A binder for the anti-sigma factor antagonist from Bacteroidota faced a chemically mixed site. A strand edge offered backbone hydrogen bonds, while the adjoining loops and helices set nonpolar side chains among charged ones. The problem was to cover that surface without depriving its polar groups of partners.

Target sequence: MVLSFEGSLDTGTASFAEAEINKHINAHSKVIFNLDQTKFVSSAGLRVFLATAKKMLGLGGSLKICNANEVVTEILDMSGFSSIMDVQPDLDAAMAAFA

Starting minibinder, 80 residues: SVSKINIRNGSAKTLKRRKKQHKRLSKEAIKIIKGSSPEEAAALAAYYERVVAAAPDGDDSDEVTFANLFLVAYRISLFQ

All structures and binding effects described here came from computation, not experiment. In the starting model, the binder's opening strand paired with the target's, and its first and third helices lay against the neighbouring surface. Each variant was compared with the working design, the best so far, and its edits were carried forward only where stated.

On the first prediction, H22Q in the binder's first helix made binding no different. Histidine had rested against target F40, S42 and S43 and hydrogen-bonded to the S43 backbone. Glutamine kept most of this and added a bond to the backbone of target V41, apparently an even trade.

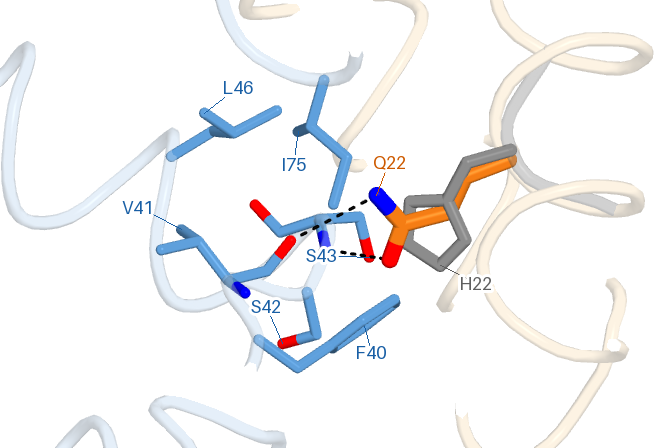
Binder edit H22Q near target F40, V41, S42 and S43, with the old side chain gray, the new one orange and target residues blue. Only one of the repeated predictions is pictured each time, with dashes for its possible hydrogen bonds; the text goes by what most predictions agree on, which may be fewer bonds.

S26E was expected to leave affinity intact. Serine had only grazed target M78 and S79, whereas the longer glutamate met both and bonded to the S79 backbone. Binder H22 lost contacts meanwhile, which may have cancelled any benefit.

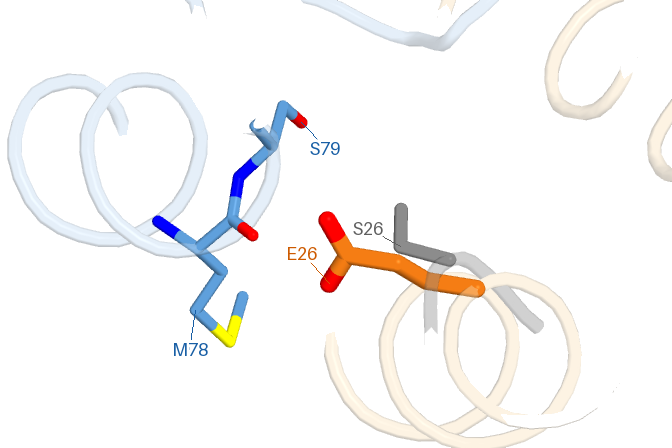
Binder edit S26E beside target M78 and S79.

K23F seemed to leave predicted affinity where it was. Both side chains leaned from the first helix onto target M78, suggesting that the hydrocarbon stem of lysine served as well as a ring.

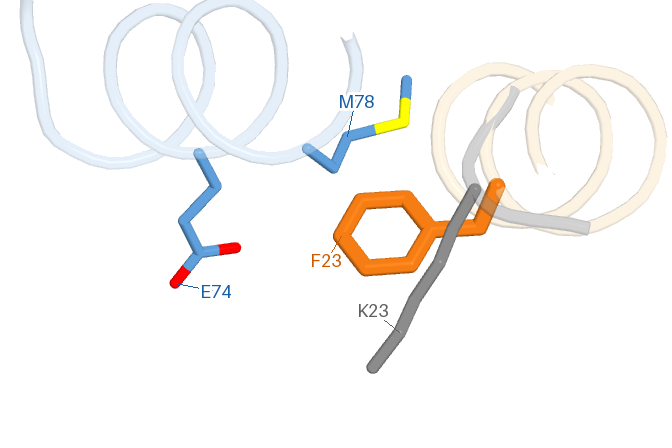
Binder edit K23F with target E74 and M78.

As modelled, V2T and S3Q together made binding no different. Threonine preserved the contact with target V2, and glutamine newly reached target M1, L3 and H24. The strand's backbone pairing, probably the more important feature, was unchanged.

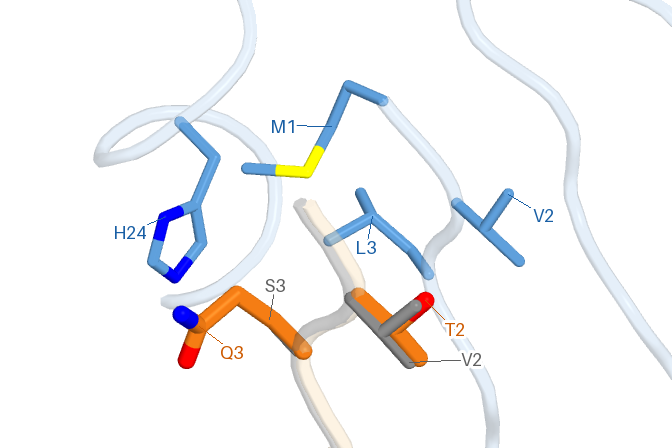
Binder edits V2T and S3Q opposite target M1, V2, L3 and H24.

L15I was expected to raise affinity, and it entered the working design. Leucine in the first helix had touched target F40; isoleucine, which branches nearer the backbone, touched K39 as well. Binder R8 also gained a backbone hydrogen bond with target S8, and binder H22 reached target I75, so the benefit may have come from better seating of the whole region.

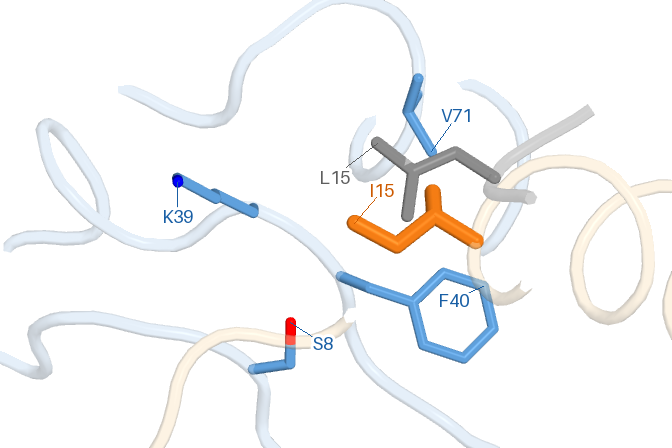
Binder edit L15I near target K39 and F40.

S3P appeared to leave computed affinity where it was. Proline, lacking an amide hydrogen, lost the backbone bond to target V2, as did binder S1, but kept that to target S4. Its ring met target L3 and H24, perhaps in compensation.

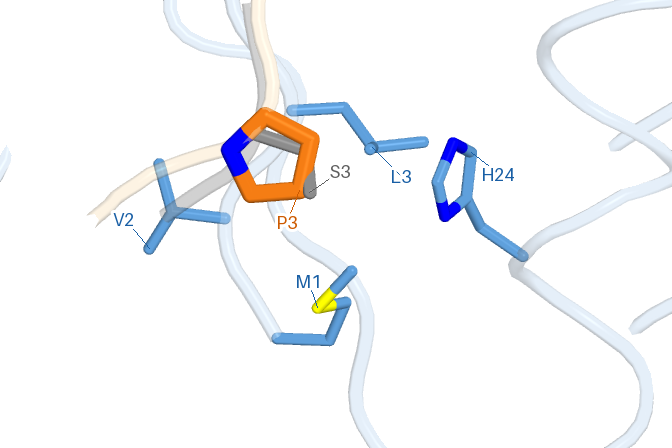
Binder edit S3P beside target V2, L3 and H24.

By prediction, G10L made binding stronger, and the edit was kept. Glycine, in the loop after the binder's strand, had scarcely reached target S8. Leucine lay against target S8 and D10 and bonded to S8 through its backbone, plausibly covering surface that glycine had left open.

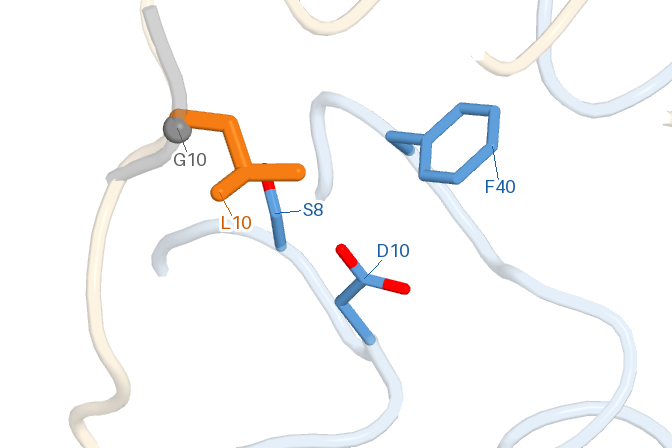
Binder edit G10L with target S8, D10 and F40.

I7L, in the same loop, was expected to raise affinity and was carried forward. Both isomers bonded to the backbone of target E6 and sat among target S8, L9, T13 and F16, but leucine exchanged a contact with G7 for one with F5. Its shape presumably suited this largely nonpolar patch better.

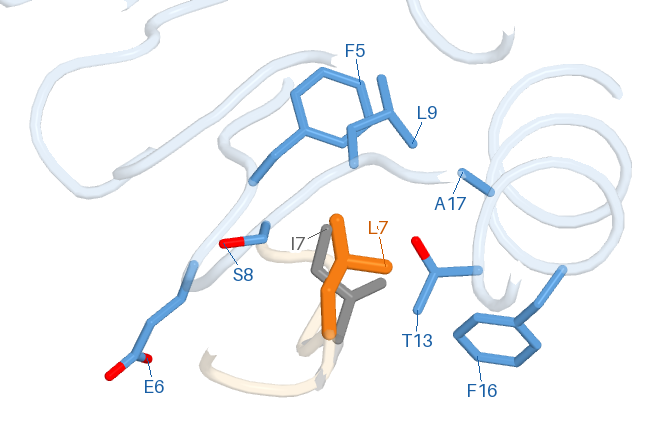
Binder edit I7L among target F5, L9, T13 and F16.

I30V with R75I seemed to leave predicted affinity unchanged. Valine gave up a marginal contact with target M78. In the third helix, isoleucine kept arginine's contact with target L50 and removed a positive charge from beside target K54, yet any relief brought the pair no net gain.

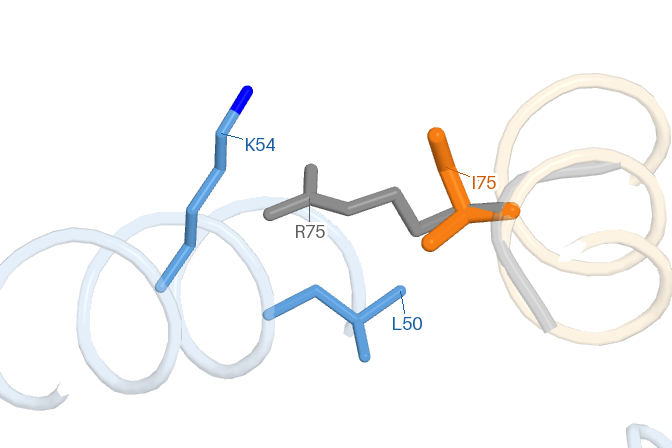
Binder edit R75I near target L50 and K54.

In the model, S3L made binding no different. Leucine retained serine's strand pairing and added contacts with target M1, L3 and H24, as glutamine had done. Covering that patch appeared to be worth little.

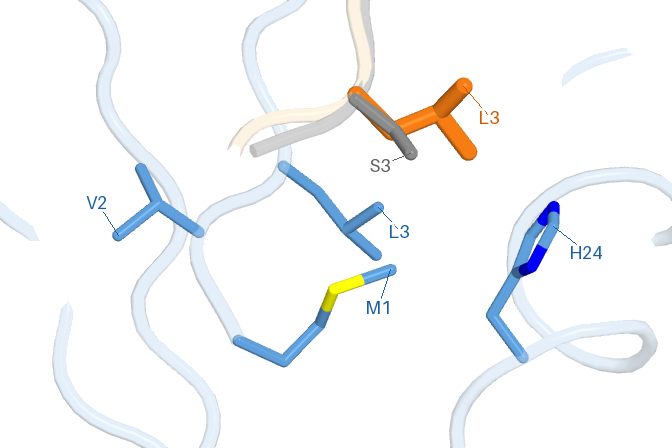
Binder edit S3L opposite target M1, L3 and H24.

H22Q, tried again on the current working design, was expected to lower affinity. Glutamine once more bonded to the backbone of target V41 and S43, but histidine now had a contact with target I75 that glutamine did not reproduce. This may explain why a formerly neutral edit had become costly.

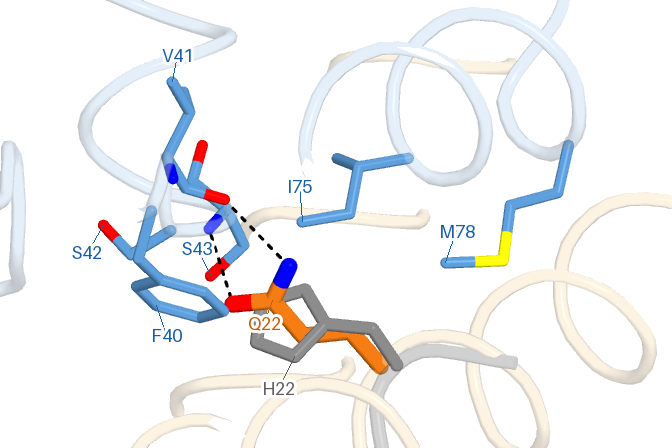
Binder edit H22Q with target F40, V41, S43 and I75.

R8Y with V72D appeared to leave predicted affinity far lower. Tyrosine replaced a salt bridge to target D10 with a hydrogen bond. Aspartate put a carboxylate against target L46 and L50, where valine had been, and binder N68 lost its hold on target R47. Burying a charge among leucines was a likely penalty, although neither edit was tested alone.

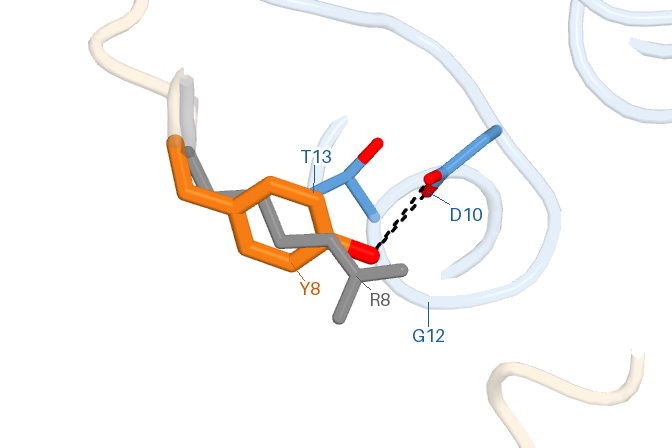
Binder edit R8Y beside target D10, G12 and T13.

As computed, D59E made binding no different. This loop residue bonded to target T11 through its backbone both before and after, so the length of its side chain probably mattered little.

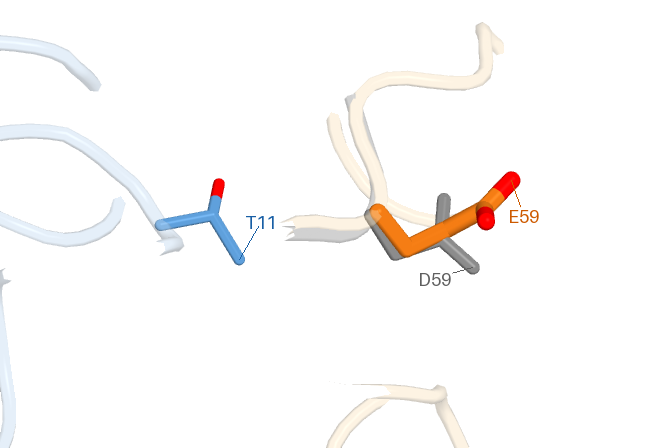
Binder edit D59E next to target T11.

R75D with F79M was expected to raise affinity, and both edits joined the working design. Aspartate formed a salt bridge with target K54, where arginine had presented a like charge. Methionine kept phenylalanine's contact with target I84, while binder I76 reached target F81 and binder Q80 engaged target S83 and I84. Turning repulsion into attraction was a plausible cause, but the credit belonged to the pair.

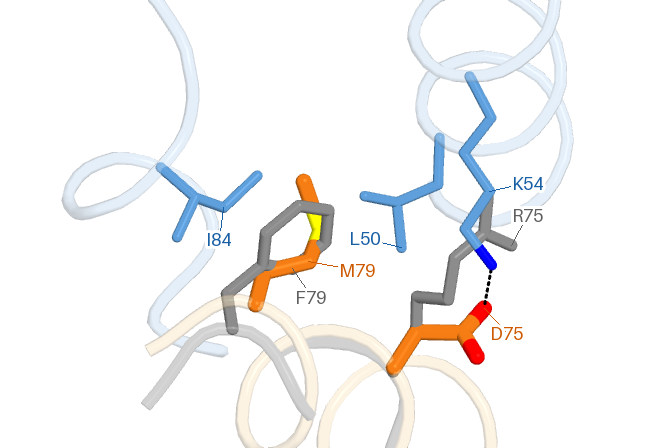
Binder edits R75D and F79M with target L50, K54 and I84.

K19L with H22M seemed to leave modelled affinity where it was. Leucine surrendered the salt bridge to target E74 and lay against target V71 and I75. Methionine lost histidine's hydrogen bond but kept its neighbours, including target I75, and added M78. Nonpolar contact may have repaid the polar losses.

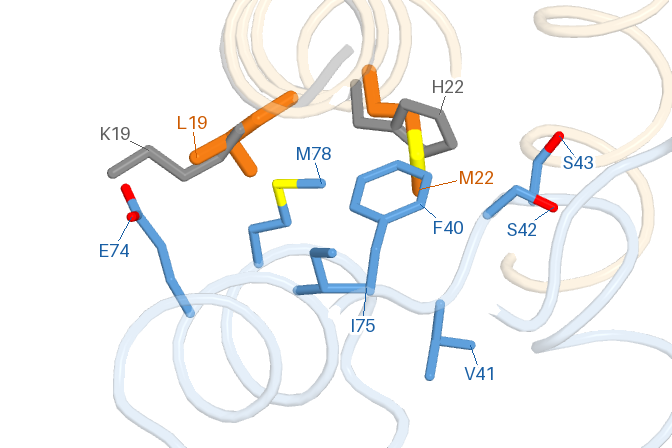
Binder edits K19L and H22M near target F40, E74, I75 and M78.

By prediction, L7S made binding far weaker. Serine hydrogen-bonded to the backbone of target E6 and S8, but of leucine's broad side-chain contacts it retained only target T13. The new bonds apparently could not make up for withdrawing from target F5, L9 and F16.

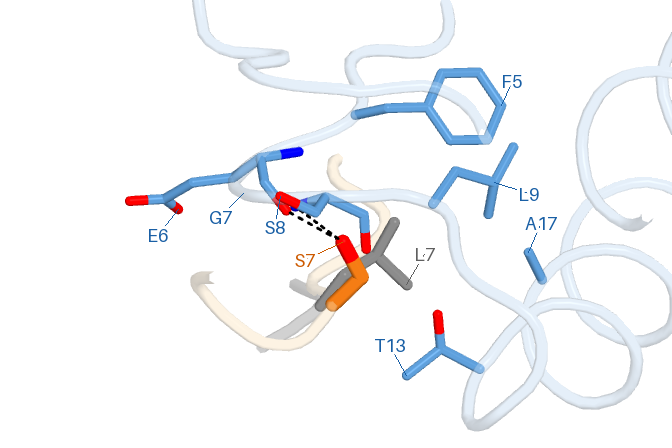
Binder edit L7S among target F5, E6, S8, L9 and T13.

G58D was expected to leave affinity intact. The loop glycine had hydrogen-bonded to target T11 through its backbone, whereas aspartate merely brushed target T11 and G12. The contacts did not explain why this loss was tolerated.

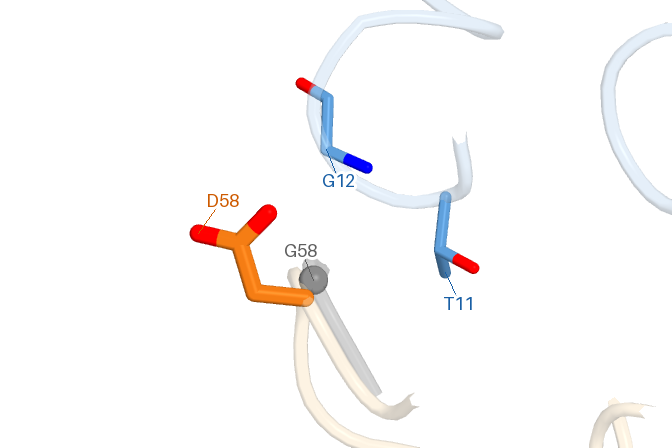
Binder edit G58D beside target T11 and G12.

N68V seemed to leave predicted affinity lower. Valine occupied asparagine's place on the third helix, against target S43 and R47, but could not hydrogen-bond to R47. That loss, along with lost backbone bonds from binder G58 and D59 to target T11, probably accounted for the decline.

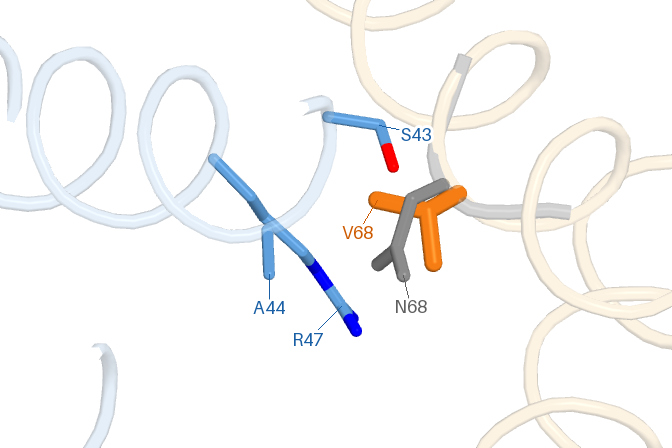
Binder edit N68V with target S43, A44 and R47.

The best design overall carried L15I, G10L, I7L, R75D and F79M. It was predicted to bind far better than the starting design, and its interface was modelled with confidence.

Final sequence: SVSKINLRNLSAKTIKRRKKQHKRLSKEAIKIIKGSSPEEAAALAAYYERVVAAAPDGDDSDEVTFANLFLVAYDISLMQ

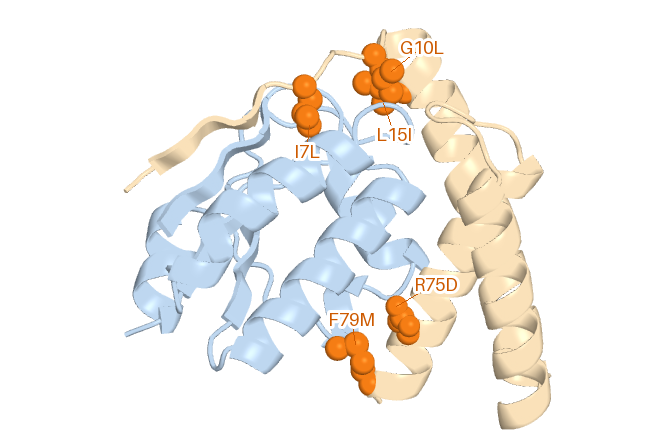
The whole final complex, with the target pale blue, the binder pale orange and the side chains that differ from the start as orange spheres.

The predictions favored a binder that paired its backbone with the target's strand edge and placed well-fitted aliphatic side chains just beyond it: leucine at position 7 against target F5, L9 and F16, leucine at 10 over target S8 and D10, and isoleucine at 15 against target K39 and F40. In the binder's helices, they favored a residue at 22 that reached target I75, as histidine did, and a hydrogen-bond acceptor at 68 for target R47. Aspartate at 75, facing target K54, was preferred in combination with methionine at 79, and position 72 was probably best kept nonpolar for target L46 and L50.

Binder positions 2, 3, 23, 26, 58 and 59 tolerated the edits tried, without reward. The predictions argued against a small polar residue at 7, glutamine at 22 once histidine reached target I75, valine at 68, and the combination of tyrosine at 8 with aspartate at 72.